The target is excinuclease ABC subunit B from Flavobacteriales, and the binder is a nanobody. The site combines two helical stretches with neighbouring loops, offering hydrophobic side chains, charged groups and exposed backbone.

Target sequence: MDTCEEKKKLLLEMIAFAIVDGELSKKGYDFLFLIANELNFEKGGFIDLLGQELPPLPDNLKLHRIKQFYQLVVFFQNDGILYKQDPDLIIHIAISMGLDTDAVRLLLKKMKNAPNTTISDDTLWNIFHDESAY

Starting nanobody: QVQLVESGGGMVQPGGSLRLSCAASGFDFEFSIMSWVRRAPGKGPEWVSTIYLDSSSTSYAESVEGRFTISRDNAKNTLYLQMNSLKPEDTALYYCAKIRLGSGPYNPAYWGQGTQVTVSS

In silico complex, binder last:
């Protein structure tokens, strides 16, 4: 699956999370449109996705939300966006996705220190759920 | 609660024109995909036209393309269908439909009661 198909798959999954009872709110639309723009989708292409059949929601919604965010950051790094974009954009996206900003900062630091390393699901979960703090 | 109320139907001669309206309430109309669907006597539902969120994309059944124009006024929560060069084959009960997002194309979640269009010489 090439990068363009991976970005499309991610956007469809994020659309599925945003739709409630077959409807999309203004806040949900604005967020998804921001993401689509940052992934280099044209507006027409993004709007076409809203009419498509969407994947079913996964069992562990919180883990998948974390994985969606991680995939976004990987795409932004590969596109050089993190060099050129407002760092507050990444935090804004995280807040809109309901993610803890301290955990996001830790994730970003880990990715910066090891840019060619894929972070496992277990490590992602632990970053966002500091259960070792006990 | 979602409500869709169609109006503007009537009797016209072939070659005439009508403009249908659909007043929508109970949802965020401007972020919806809306369609017109018709049901001719003795036939099942037939898709007529679809309009995406800000009128950026429209599509039409081949039988009506070039004659019908779908439009929307998001400030008034109203969907329109301008029907020109009407033919007897266009005789049908016309429904405004709100598409259920995520279920694929032509999957309406809500329908109005319809407005009758009759084209006869």
């Amino acid at each position: 699956m090439d990068t363009c198909e991976e970005k499309k798959k991610l956007l469809l999954e994020m659309i599925a999370f945003a739709i409630v009872d077959g409807e999309l709110s203004k806040k949900g639309y604005d967020f998804l449109f921001l993401i689509a723009n940052e992934l280099n989708f044209e507006k027409g292409g993004f709007i076409d996705l809203l009419g498509q059949e969407l994947p079913p929601l996964p069992d562990n919604l919180k883990l998948h939300r974390i994985k969606q965010f991680y995939q976004l950051v990987v795409f932004f790094q590969n596109d050089g966006i993190l060099y050129k974009q407002d760092p507050d954009l990444i935090i804004h996206i995280a807040i809109s996705m309901g993610l803890d900003t301290d955990a996001v900062r830790l994730l970003l630091k880990k990715m910066k220190n090891a840019p060619n390393t894929t972070i496992s699901d277990d490590t992602l979960w632990n970053i966002f759920h500091d259960e070792s703090a006990y | 609660q979602v409500q869709l109320v169609e109006s503007g139907g009537g009797m016209v001669q072939p070659g005439g024109s009508l403009r249908l309206s659909c007043a929508a309430s109970g949802f965020d109309f401007e972020f919806s995909i809306m369609s017109w669907v018709r049901r001719a006597p003795g036939k099942g539902p037939e898709w007529v036209s679809t309009i995406y969120l800000d009128s950026s994309s429209t599509s039409y059944a081949e039988s009506v393309e070039g004659r019908f124009t779908i439009s929307r006024d998001n400030a008034k929560n109203t969907l329109y269908l301008q029907m020109n060069s009407l033919k007897p084959e266009d005789t049908a009960l016309y429904y405004c439909a709100k598409i259920r997002l995520g279920s694929g194309p032509y999957n309406p979640a809500y329908w109005g009661q319809g407005t009758q269009v009759t084209v006869s010489s």

Residues are numbered sequentially along each chain, not by an antibody scheme. All structures and binding outcomes here are a model's predictions, not measurements.

At the start, the nanobody's CDR1 and CDR2 loops meet the target's helices around Y29 and I47, while CDR3 reaches its loops around G22 and L54. Each mutant is made from the working design, the best so far, and compared with it.

## Mutant 1: G102I

Q: Does G102I in CDR3 leave binding intact?

A: No, it is predicted to impair binding. G102 makes a backbone-to-backbone hydrogen bond with target L54, and with isoleucine the model cannot place the nanobody reliably. Glycine adopts backbone shapes that a branched residue resists, which may be what this bond requires. G102 stays.

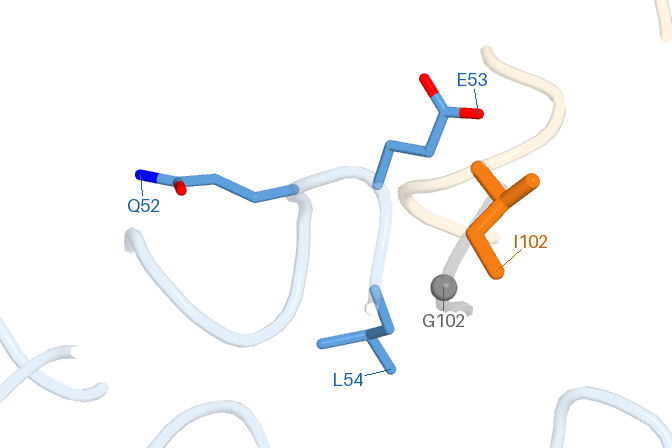
G102I laid onto the earlier design's pose, with the old residue in gray, the new side chain in orange and target Q52, E53 and L54 in blue. Here and below, any dashes link polar atoms that lie close in one sampled model; the discussion ignores those that don't recur across predictions.

## Mutant 2: D54W

Q: After D54W in CDR2, how well does the nanobody bind?

A: Less well than before, the model predicts. Binder D54 forms a salt bridge with target K43. Tryptophan removes the charge and adds a bulky ring, and either could explain why no convincing complex emerges. The aspartate is kept.

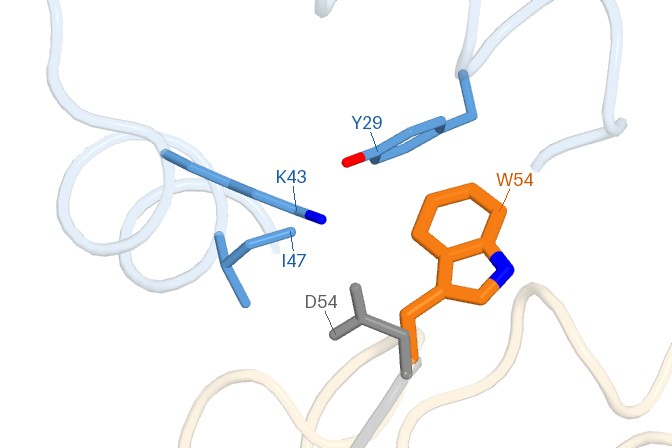
D54W beside target Y29, K43 and I47.

## Mutant 3: A109H

Q: Is binding preserved with A109H in CDR3?

A: Preserved and improved, in the prediction. Alanine has no consistent contact with the target, whereas histidine rests against target D21. A larger, polar ring plausibly suits the edge of this acidic loop. A109H joins the working design.

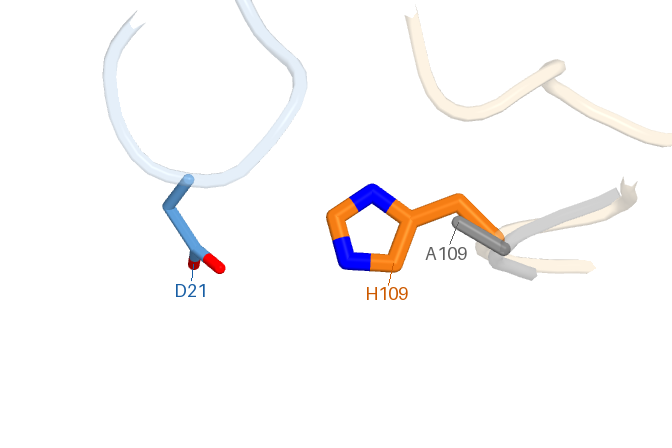
A109H beside target D21.

## Mutant 4: L101Y

Q: Does L101Y in CDR3 leave binding intact?

A: No, modelled binding weakens. Leucine sits against target I19 and G22 and shares a backbone hydrogen bond with G22. Tyrosine keeps all this and also reaches target L24 and L50, but binder K98 loses its packing against target E23, and binder H109 leaves target D21. The larger ring may gain its contacts by displacing the rest of CDR3. Leucine stays.

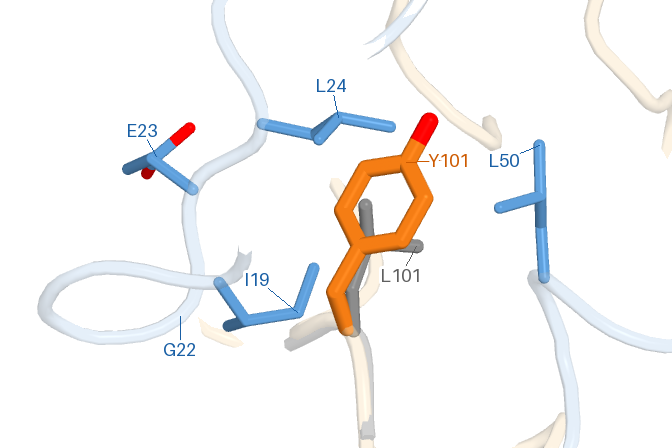
L101Y among target I19, G22, E23, L24 and L50.

## Mutant 5: Y52R

Q: How well does the nanobody bind after Y52R in CDR2?

A: It is expected to bind far less well. Tyrosine lies against target I47 and G51, where glycine's lack of a side chain leaves room for a flat ring. Arginine yields no dependable structure, perhaps because a flexible, charged chain is a poor cover for this nonpolar patch. Y52 remains.

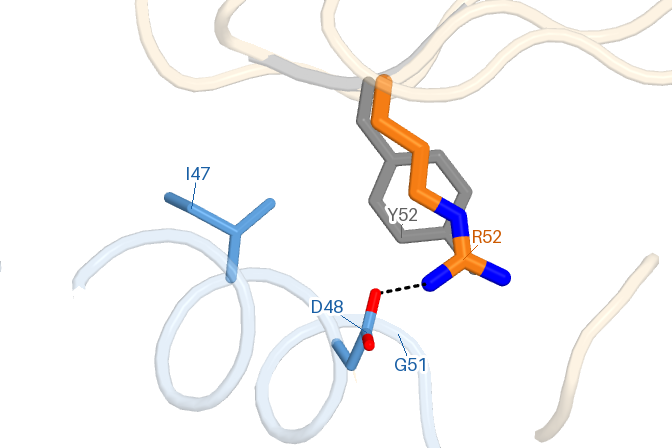
Y52R facing target I47, D48 and G51.

## Mutant 6: H109R

Q: Is binding preserved in the H109R mutant?

A: No, predicted binding falls sharply. This CDR3 histidine touches target D21, so a positive arginine might seem a natural partner, yet the model no longer settles on a binding position. Size and shape may matter more here than opposite charge. Histidine is retained.

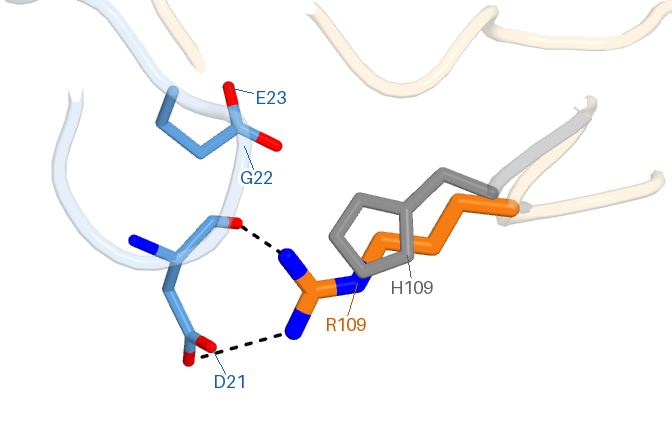
H109R near target D21, G22 and E23.

## Mutant 7: I33N

Q: Does I33N in CDR1 leave binding intact?

A: No, it severely impairs computed binding. Isoleucine only grazes target L50 and G51, yet asparagine leaves the whole placement uncertain. Such light contacts do not explain the loss, though I33 may provide hydrophobic support for the binding loops. It stays.

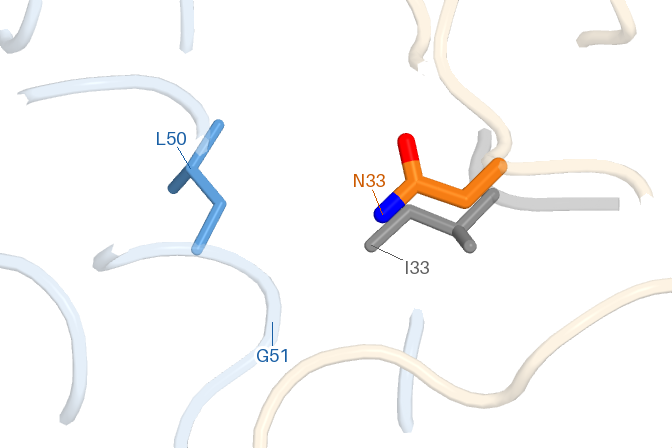
I33N near target L50 and G51.

## Mutant 8: F31L

Q: After F31L in CDR1, how well does the nanobody bind?

A: Better than before, according to the model. Both side chains nestle against target K26 and Y29, so the contacts alone do not explain the gain. The smaller leucine may simply fit this helix surface more comfortably. F31L is carried forward.

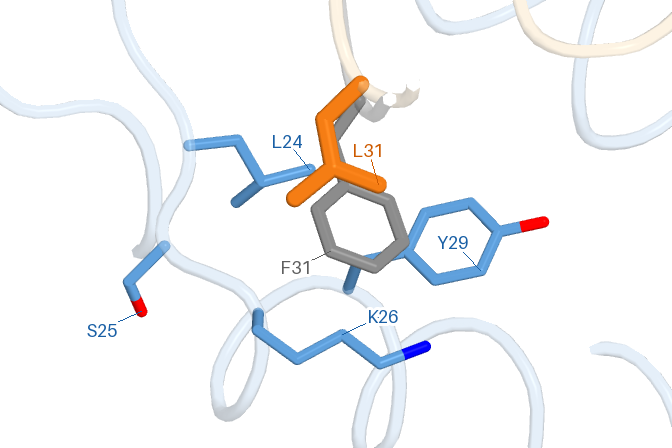
F31L beside target L24, S25, K26 and Y29.

## Mutant 9: L101Y with L31 in place

Q: Is binding preserved when L101Y is made in the updated working design?

A: No, it is predicted to be greatly reduced. Tyrosine keeps leucine's contacts with target I19 and G22, including the backbone bond, and adds target E23, L24 and L50. Meanwhile, binder L53 loses target L50, and binder H109 again loses target D21. In both backgrounds, extra bulk here seems to come at the expense of other contacts. L101 is kept.

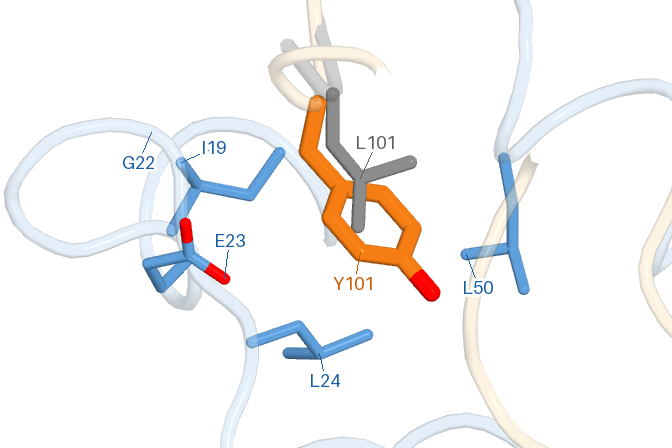
L101Y with target I19, G22, E23, L24 and L50.

## Mutant 10: Y110F

Q: Does Y110F in CDR3 leave binding intact?

A: Yes, predicted binding is essentially untouched. Either ring merely brushes target E23, suggesting that the tyrosine hydroxyl contributes little. With no clear gain, the working design keeps Y110.

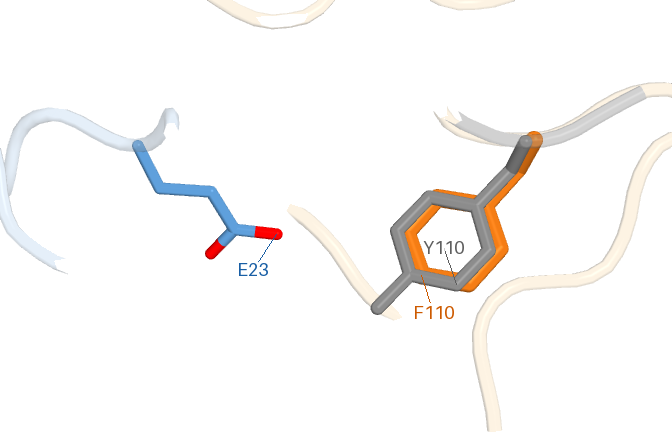
Y110F near target E23.

## Mutant 11: S57R

Q: How well does the nanobody bind after S57R in CDR2?

A: It is expected to bind better. Serine scarcely reaches target D48. Arginine forms a salt bridge with it, lies along target G44 and D48, and hydrogen-bonds to the G44 backbone. Its length and positive tip appear well matched to this acidic turn of helix. S57R enters the working design.

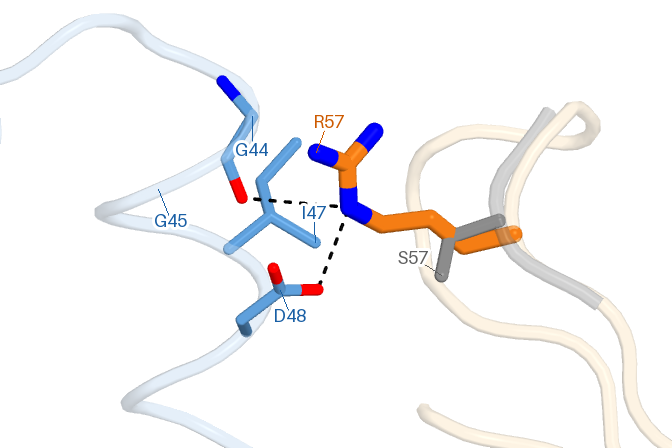
S57R alongside target G44, G45, I47 and D48.

## Mutant 12: L31F

Q: Is binding preserved when L31F restores the original CDR1 residue?

A: No, modelled binding is reduced. Target K26 and Y29 remain the partners of either side chain, so the cause is still unclear, but the preference for leucine holds with binder R57 present. L31 stays.

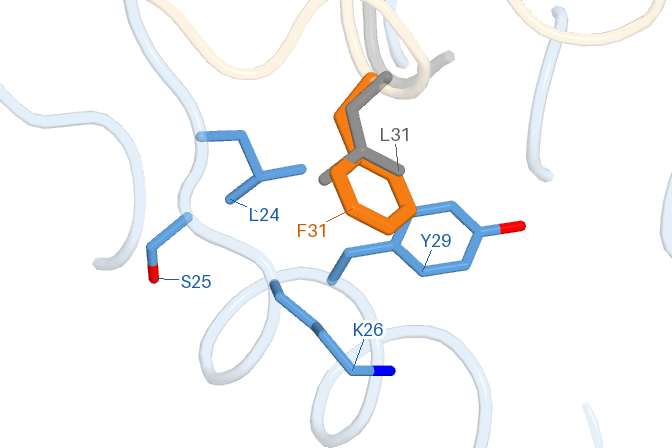
L31F beside target L24, S25, K26 and Y29.

## Mutant 13: L101P

Q: Does L101P in CDR3 leave binding intact?

A: No, the predicted loss is large. Leucine contacts target I19 and bonds through its backbone to target G22, while proline gives no trustworthy arrangement of the complex. Proline lacks a backbone NH and restricts the loop's shape, so it may disrupt both interactions. Leucine remains.

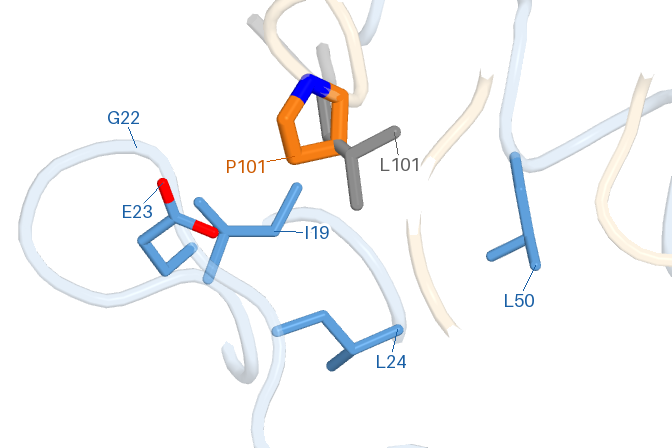
L101P among target I19, G22, E23, L24 and L50.

## Mutant 14: H109A

Q: After H109A returns this CDR3 position to alanine, how well does the nanobody bind?

A: Less well, the model suggests. Histidine now leans on both D21 and E23 of the target, and alanine holds on to neither. The salt bridge between binder R100 and target D21 also disappears, so histidine may help position other parts of CDR3. H109 is kept.

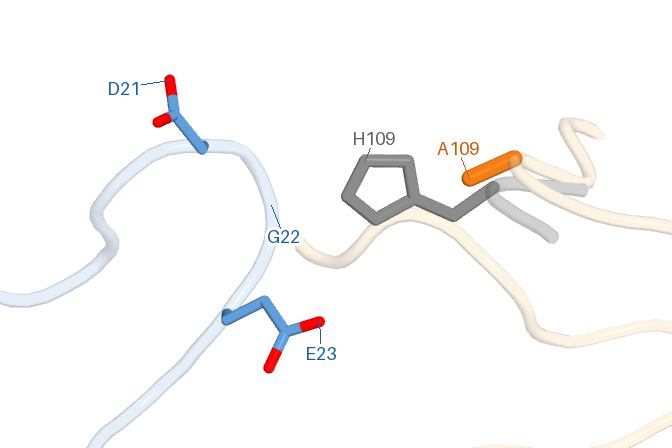
H109A near target D21, G22 and E23.

## Mutant 15: R57Y

Q: Is binding preserved with R57Y in CDR2?

A: No, computed binding drops. Arginine's salt bridge to target D48, its hydrogen bond to target G44 and its packing against both are lost, and tyrosine finds no lasting contact instead. Size alone is apparently not enough here. R57 stays.

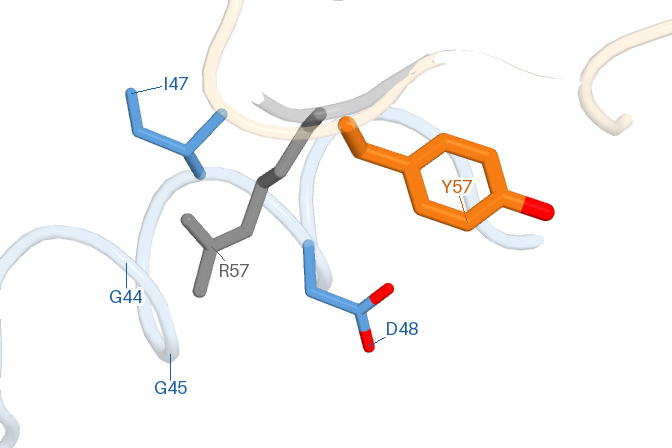
R57Y alongside target G44, G45, I47 and D48.

## The final design

The best design is mutant 11, which carries the replacements F31L, S57R and A109H. It is predicted to bind far better than the starting nanobody, with moderate confidence in the modelled interface.

Final sequence: QVQLVESGGGMVQPGGSLRLSCAASGFDFELSIMSWVRRAPGKGPEWVSTIYLDSSRTSYAESVEGRFTISRDNAKNTLYLQMNSLKPEDTALYYCAKIRLGSGPYNPHYWGQGTQVTVSS

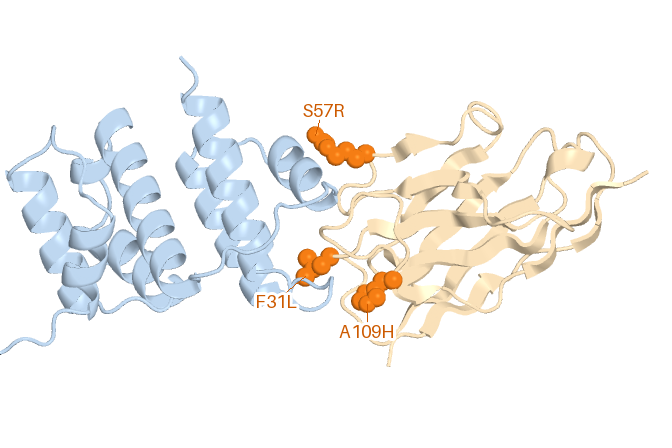
The final complex, with the target in pale blue, the nanobody in pale orange and the side chains changed by F31L, S57R and A109H as orange spheres.

## What this target wants

Along the target's helices, the predictions favor hydrophobic packing plus a well-placed charge. Binder L31 suits target K26 and Y29 better than phenylalanine does, the ring of binder Y52 covers target I47 and G51, and binder L53 meets target Y29 and L50. A long, positive arginine at binder position 57 reaches target D48 and the G44 backbone.

At the target's loops, they favor a closely fitted CDR3. Binder K98 and R100 pair with target E23 and D21 respectively, and binder H109 rests against both acids. Leucine at 101 and glycine at 102 supply backbone bonds to target G22 and L54.

In the binder, the predictions argue against tyrosine or proline at 101, isoleucine at 102, tryptophan for D54, asparagine for I33, tyrosine at 57 and alanine at 109. They also discourage adding positive charge just because acids are nearby: arginine improves modelled binding at 57 but greatly weakens it at 52 and 109.